Tuning a nanobody against a CDI immunity protein

The target is a CDI immunity protein domain-containing protein from Gammaproteobacteria: MRDEFNELGEPKNPEWVIKHCIYRIRTSRYFLAHVEHLIKEGEASGELDWSIHKWDESVGEDYEVEPYEGFMAYVGPGEHGFGFGDDKEFEAYCSETELNDYLLEAMEWYCKKNPEQVDEVEKLKLMLSPLSH

The starting binder is a nanobody: DVQLVESGGGVVQPGGSLRLSCVASGYTVSSLNMGWYRQAPGKEREKVAHIKTDGSTKYADSAKGRFTISRDESKNTVYLQMNSLRPEDTAAYYCRAADRPRFRSYWGQGTLVTVSS

Predicted structure:
């Protein structure tokens, strides 16, 4: 589990914030539900104060943030698990393409751990890459 | 964690009024950005009104001049006063609370408003 955090470097790296949220999704007993909700509704969040939000006007108004392209990832104070000060929080941004790449990697990892779930995972992968005919 | 319970929906004639209530628990309503959304059958959910922690309000064009959002901290409740109701206001109305510092939001179960002659 910690190998991917070690590859991300310190919490100062914007990529760390995004991958931390993916790590929380990967370690959740609700992995498939989180992935589906993120694809369909553009958000995921959970215990230990982490979240990912696709931009829309509601996000801008509700959280009082300036418009961004793609997604914003957030990790709250004292909940990031690396012993940095309790008042530190982190946010970072990624494109939809970058997020989809992270989700595909996570889903492939999940299938290796849960081979009985392959049909459900393939269904979710198709939602990221709609077929054109 | 925040729980939201809407009430006050019902059937009303065009030109009538209703007041929706959203009772919050877990957090005080003055510490949350609160809003009302609605969804008519076959339509996408739309924001109707919101009230921010500083008390400022904003309304959808379809609601301006007819609807008023307010809060009562003593009852931990947010209201939507709906006046001059029209058949096109028929929808399920949902309360939403946003915890700005934590980037988390919560939804109520909804309350149905039907405006029919």
């Amino acid at each position: 589990m910690r190998d991917e955090f070690n590859e991300l470097g310190e919490p100062k790296n914007p990529e760390w914030v995004i991958k931390h949220c993916i790590y929380r999704i990967r370690t959740s007993r609700y992995f498939l539900a989180h992935v589906e909700h993120l694809i369909k509704e553009g958000e995921a969040s959970g215990e230990l104060d982490w979240s990912i939000h696709k931009w829309d006007e509601s996000v801008g108004e509700d959280y009082e943030v300036e418009p961004y392209e793609g997604f914003m990832a957030y990790v709250g104070p004292g909940e990031h698990g690396f012993g940095f000060g309790d008042d530190k929080e982190f946010e970072a941004y990624c494109s939809e393409t970058e997020l989809n790449d992270y989700l595909l990697e996570a889903m492939e990892w999940y299938c290796k751990k849960n081979p009985e779930q392959v049909d459900e995972v393939e269904k979710l992968k198709l939602m990221l890459s709609p077929l054109s005919h | 964690d925040v729980q939201l319970v809407e009430s006050g929906g019902g059937v009303v004639q065009p030109g009538g009024s209703l007041r929706l209530s959203c009772v919050a628990s877990g957090y005080t309503v003055s510490s949350l950005n609160m809003g009302w959304y609605r969804q008519a059958p076959g339509k996408e959910r739309e924001k109707v009104a919101h009230i921010k922690t500083d008390g400022s309000t904003k309304y959808a064009d379809s609601a301006k001049g007819r609807f008023t959002i307010s809060r009562d901290e003593s009852k931990n409740t947010v209201y939507l006063q709906m006046n001059s109701l029209r058949p096109e206001d028929t929808a399920a109305y949902y309360c939403r609370a946003a915890d700005r510092p934590r980037f988390r939001s919560y939804w109520g179960q909804g309350t149905l408003v039907t405006v029919s002659s």

The site includes a helical stretch of the target bearing E57, E61, D62 and Y63, strand residues such as S45, S51, H53, M72, Y74 and E91, and loop residues such as E47, L48, E64, V65 and P77. Numbering is sequential along each chain and follows no antibody scheme. All structures and binding outcomes here are computer predictions, not measurements. Each mutant is built on and compared with the working design, the best so far.

1. What happens when the binder's CDR3 loop takes R to Y at position 96 and R to V at position 100? Predicted affinity is lower. Neither this mutant nor the starting design can be placed reliably on the target, so contacts offer no explanation, though removing positive charges may be costly against such an acidic site.

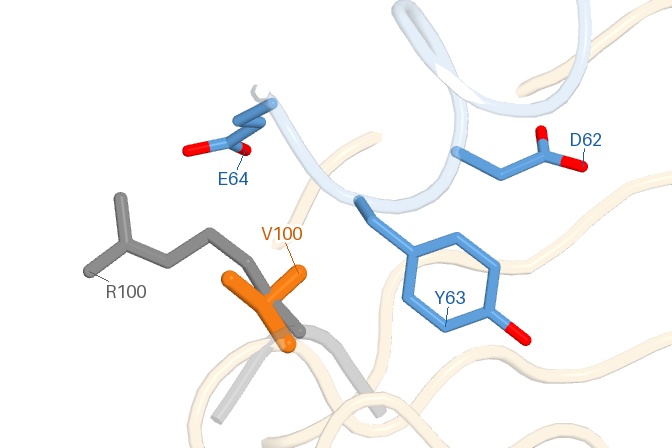
R to V at position 100, with the old side chain in gray, the new one in orange, and target D62, Y63 and E64 in blue. In every panel, a dashed line is a polar contact in that particular model; the text follows the consensus of the predictions, so the two can differ.

2. How do R to N at position 96 and S to N at position 105 fare? This mutant also comes out behind in the prediction, again without a dependable binding mode. Asparagine can form hydrogen bonds but lacks arginine's charge, which may matter here. The starting sequence remains the working design.

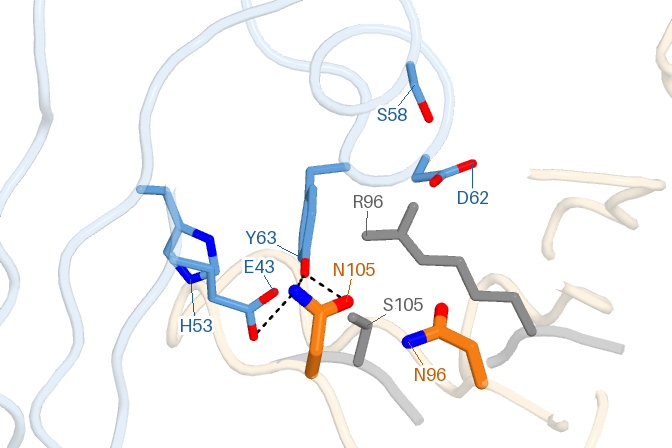
R to N at position 96 and S to N at position 105, with target E43, H53, D62 and Y63.

3. What does P to D at position 101 do? It is predicted to improve binding and is carried forward. The nanobody now settles into a defined position, yet its D101 only grazes target Y74. With so little direct contact, the gain may come from removing proline's constraint on the CDR3 backbone.

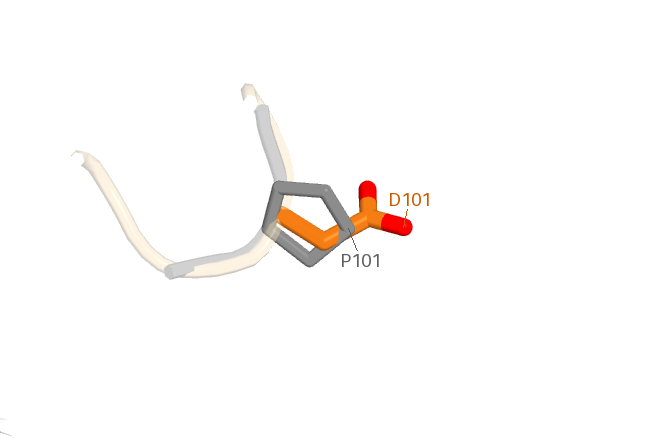
P to D at position 101, with no target residue near enough to draw.

4. What follows from R to K at position 100 with R to F at position 104? Predicted affinity is higher, and both substitutions join the working design. Binder K100 still rests against target Y63 and E64, though without arginine's salt bridge to E64. Position 104 trades a salt bridge with target D49 for packing against S45, E47 and L48, a patch that plausibly suits a nonpolar ring. Elsewhere, binder K58 gains a salt bridge to target E57 and binder R102 a hydrogen bond to target Y74, while binder R45 loses its bridge to target E41. Neither substitution can take sole credit.

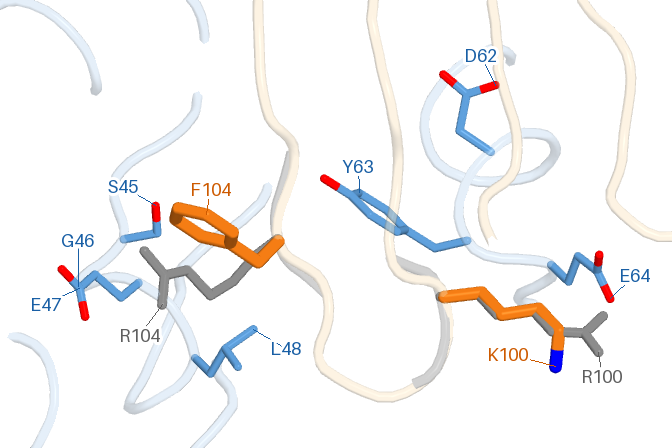
R to K at position 100 and R to F at position 104, with target S45, E47, L48, Y63 and E64.

5. What about F to L at position 103 and F to Q at position 104? The pair is predicted to be neutral and is not kept. Leucine retains contact with target S51, Y63, M72 and Y74 but loses H53, V65 and E91. Glutamine replaces ring packing with a hydrogen bond to the backbone of target W50. New links from binder R96 and W107 to target E43 may offset the losses.

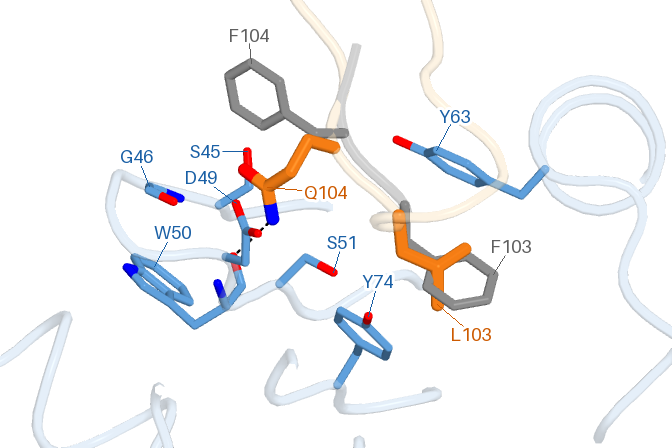
F to L at position 103 and F to Q at position 104, with target W50, S51, Y63 and Y74.

6. How does the design respond to R to W at position 96? The substitution is predicted to be severely damaging. Binder R96 forms a salt bridge with target D62 and a hydrogen bond with Y63, whereas the mutant has no reliable placement. A bulky, uncharged ring probably cannot stand in for that charge pairing.

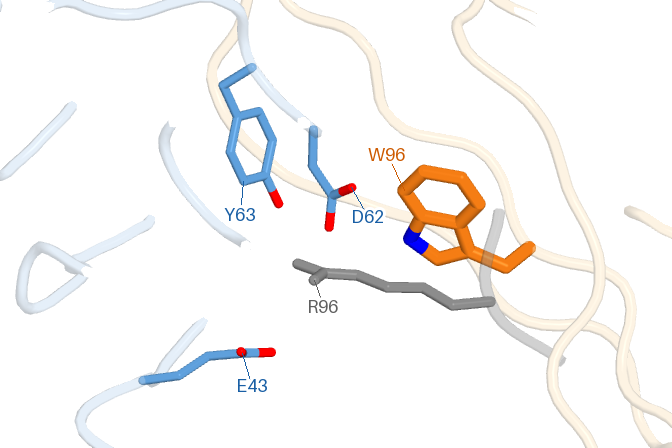
R to W at position 96, with target E43, D62 and Y63.

7. In CDR2, what is the effect of K to H at position 52? It is predicted to be tolerated, with no clear gain, so the working design keeps lysine. Binder K52 only brushes target E61 and E64, while histidine forms a hydrogen bond with E64. An added bond need not raise predicted affinity.

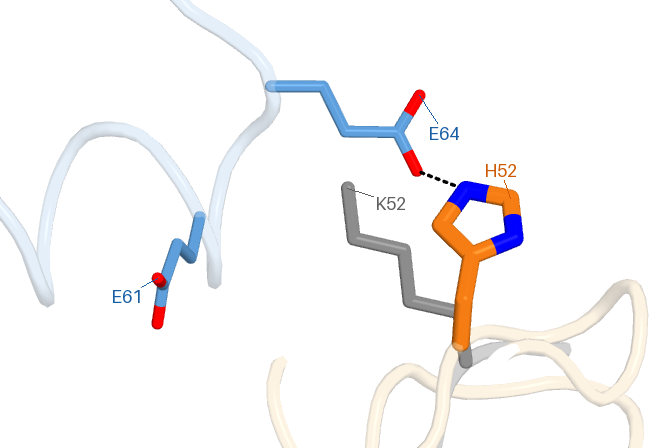
K to H at position 52, with target E61 and E64.

8. Where do R to S at position 96 and A to G at position 98 lead? The mutant comes out far behind in the prediction, and its position on the target becomes uncertain. Serine is probably too short to replace arginine's bonds to target D62 and Y63, and glycine lacks the methyl group of binder A98, which nestles against the same residues. Either loss could matter.

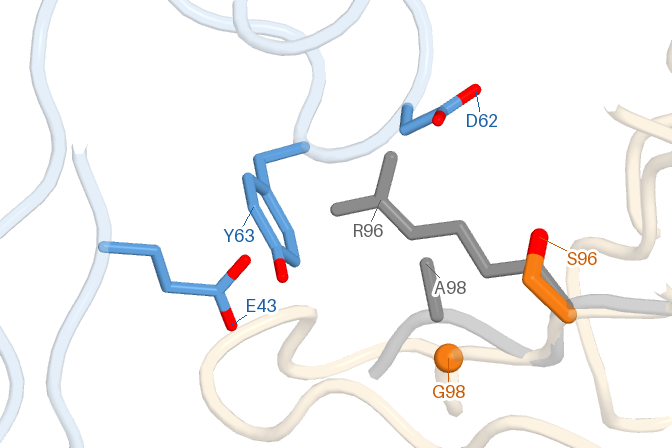
R to S at position 96 and A to G at position 98, overlaid on the working design's pose with target E43, D62 and Y63.

9. In CDR1, what comes of N to K at position 33? Predicted affinity is much lower. Binder N33 forms hydrogen bonds with target E64 and the backbone of D62, and with lysine no trustworthy complex emerges. Even among acidic residues, a short amide with suitable geometry seems to count for more than positive charge.

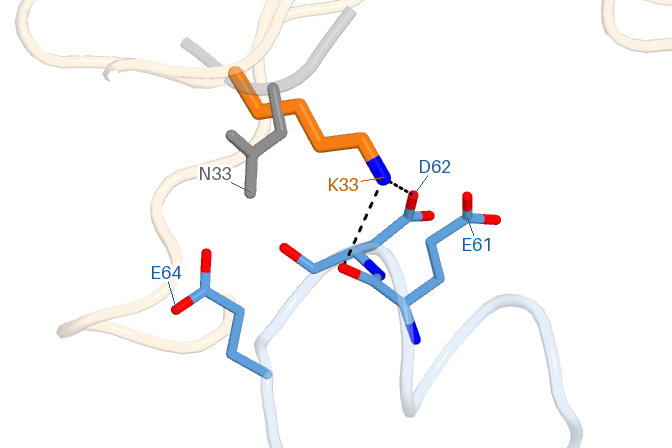
N to K at position 33, with target E61, D62 and E64.

10. What does K to Y at both positions 52 and 58 bring? It is predicted to impair binding. Position 52 stays at the fringe of the interface, but position 58 gives up salt bridges to target E57 and E61 and finds no lasting partner. Binder Y37 and K47 also lose their links to target D62. The missing charge at 58 is a likely cause, though it is not tested alone.

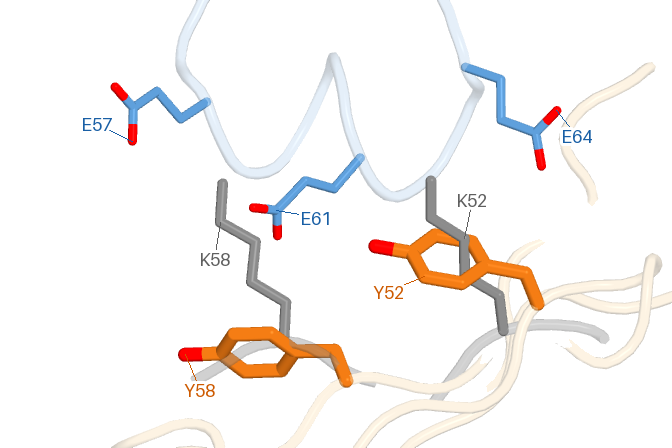
K to Y at positions 52 and 58, with target E57, E61 and E64.

11. How do K to L at position 52 and R to G at position 102 compare with the working design? Together they are predicted to be strongly deleterious, leaving no well-defined binding mode. Binder K52 has little contact to lose, but R102 lies against target L48 and P77 and forms hydrogen bonds with Y74 and the L48 backbone. Glycine removes that side chain and may also loosen the loop.

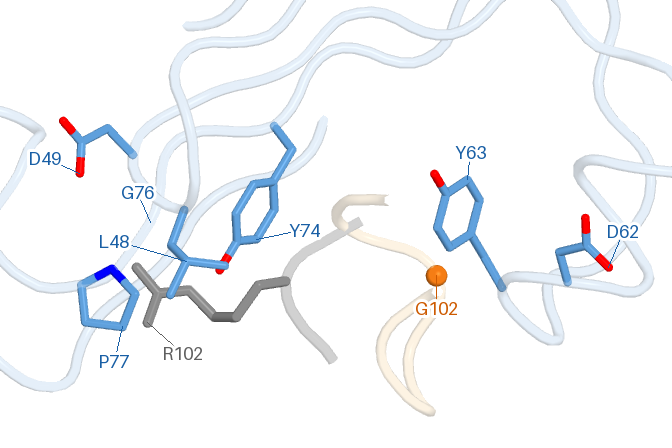
R to G at position 102, overlaid on the working design's pose with target L48, Y74 and P77.

12. What results from K to F at position 58 and F to W at position 104? The mutant comes out behind in the prediction. Like tyrosine before it, phenylalanine at 58 loses the salt bridges to target E57 and E61. Tryptophan at 104 still meets target E47 and L48 but no longer S45. The resemblance to mutant 10 suggests that the charge at 58 matters.

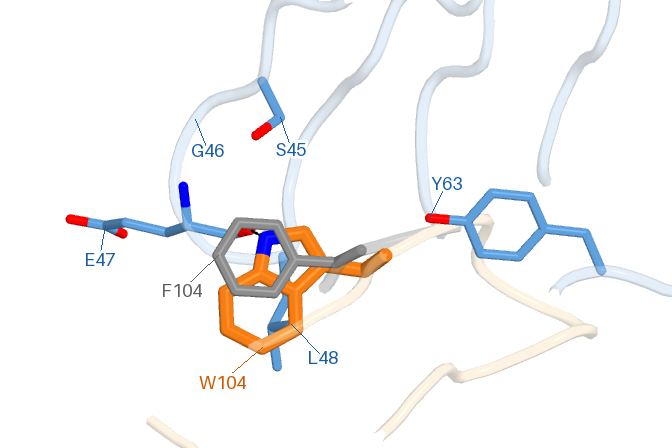
F to W at position 104, with target S45, E47 and L48.

13. What if N to Y at position 33 accompanies K to H at position 52? Predicted affinity is far lower, and the nanobody cannot be placed with confidence. Since the histidine is tolerated alone, tyrosine is the probable cause. Its large ring may not fit where asparagine bonds to target D62 and E64.

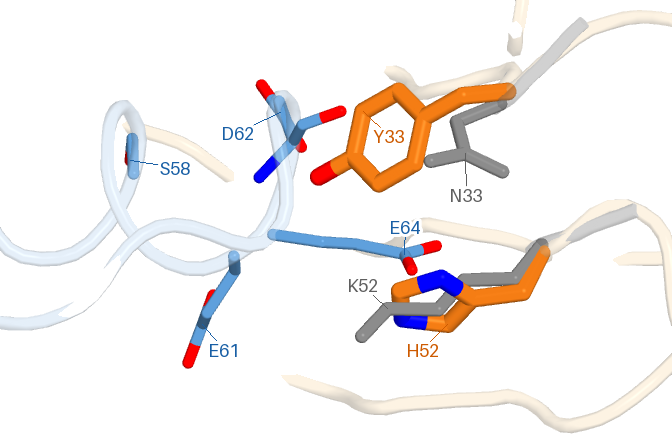
N to Y at position 33 and K to H at position 52, overlaid on the working design's pose with target E61, D62 and E64.

14. How do K to R at position 100 and D to G at position 101 turn out? They are predicted to impair binding greatly, and the complex loses its defined arrangement. The old contacts explain little: binder D101 only skims target Y74 and E89, and arginine at 100 sits against target Y63 and E64 in mutant 3, much as lysine does. Glycine may make the loop too flexible, but its effect is not isolated.

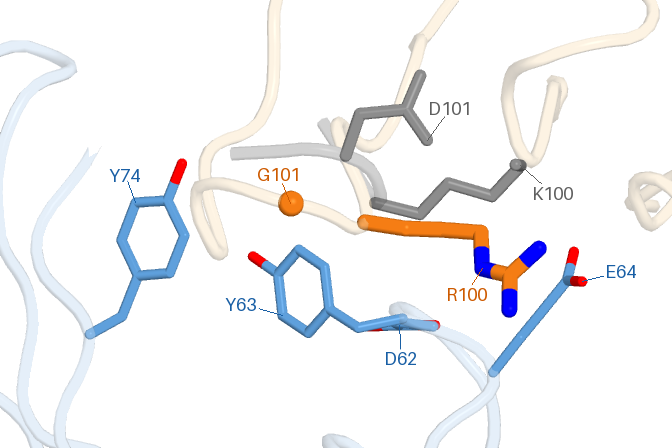
K to R at position 100 and D to G at position 101, with target Y63, E64 and Y74.

15. What is the outcome of R to W at position 102 with F to K at position 104? The pair is predicted to be highly damaging. Tryptophan touches target D49 and P77 but lacks arginine's hydrogen bonds to L48 and Y74. Lysine gains a salt bridge to target D49 and bonds to the backbone of G46 and L48, at the expense of the ring's packing. These new polar contacts apparently do not repay the losses, which include the bridge from binder K58 to target E57.

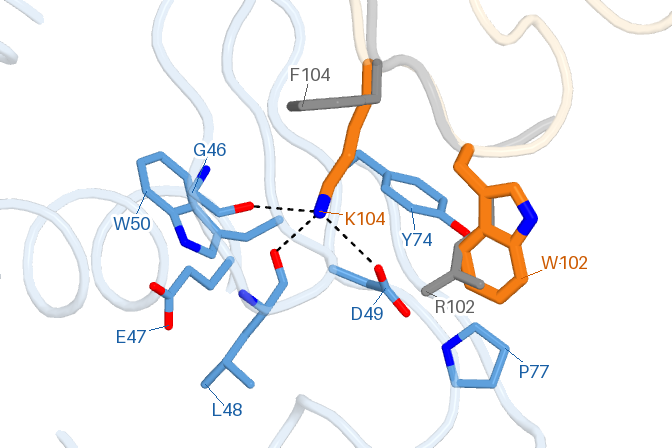
R to W at position 102 and F to K at position 104, with target L48, D49, Y74 and P77.

16. What happens with D to L at position 99 and F to Y at position 103? The pair is predicted to be highly advantageous and is kept. Binder Y103 preserves phenylalanine's contacts and adds a hydrogen bond to target E91, presumably through its hydroxyl. Position 99 hardly meets target L48 and Y63 before or after, but removing its negative charge may ease repulsion from the acidic site. Binder K100 gains a salt bridge to target E64, while binder Y37 and K47 lose their bonds to target D62. Either substitution, or both, could account for the gain.

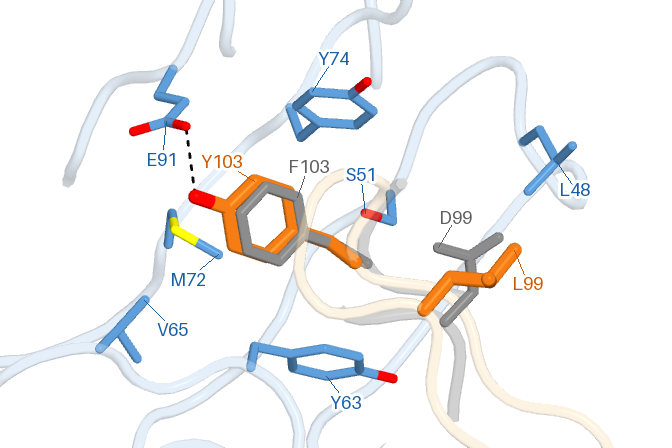
D to L at position 99 and F to Y at position 103, with target L48, Y63, V65, M72, Y74 and E91.

Mutant 16 is the best design overall. It carries L99, K100, D101, Y103 and F104, and its predicted affinity is far higher than that of the start: DVQLVESGGGVVQPGGSLRLSCVASGYTVSSLNMGWYRQAPGKEREKVAHIKTDGSTKYADSAKGRFTISRDESKNTVYLQMNSLRPEDTAAYYCRAALKDRYFSYWGQGTLVTVSS

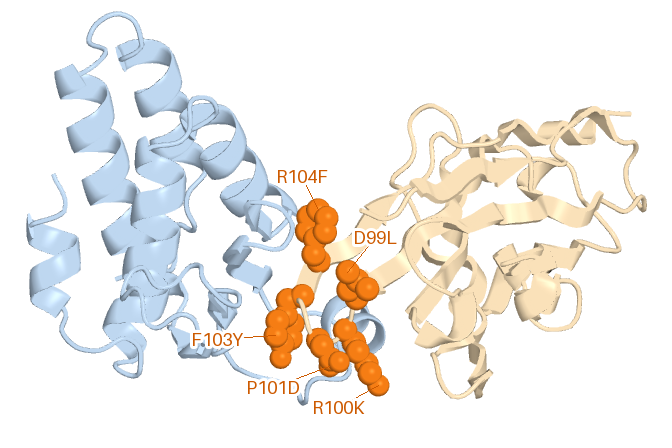
The whole final complex, with the target in pale blue, the binder in pale orange, and side chains that differ from the start as orange spheres.

Against this target, the predictions favor a CDR3 that combines aromatic packing with well-placed positive charge. Tyrosine at binder position 103 lies against target Y63, V65, M72 and Y74 and bonds to E91, while its backbone bonds to S51 and H53. Phenylalanine at 104 covers target S45, E47 and L48, although leucine at 103 with glutamine at 104 is tolerated in place of two phenylalanines. Small residues fill in nearby, with binder A98 against target D62 and Y63, and binder S105 bonded to that same tyrosine.

Around this core, the favored design matches basic side chains to particular acids: binder R96 to target D62, binder K58 to target E57 and E61, binder K47 to target E61, and binder K100 to target E64. It also keeps arginine at 102 and asparagine at 33, both of which form hydrogen bonds, and aspartate in preference to proline at 101.

The predictions argue against long or bulky residues at 33 and uncharged ones at 96. Mutants that replace K58 or R102, or put glycine into CDR3, also fall behind, though each carries a second substitution. Positive charge appears to help where it fits and reaches a partner, and an acidic surface alone is not reason enough to add it.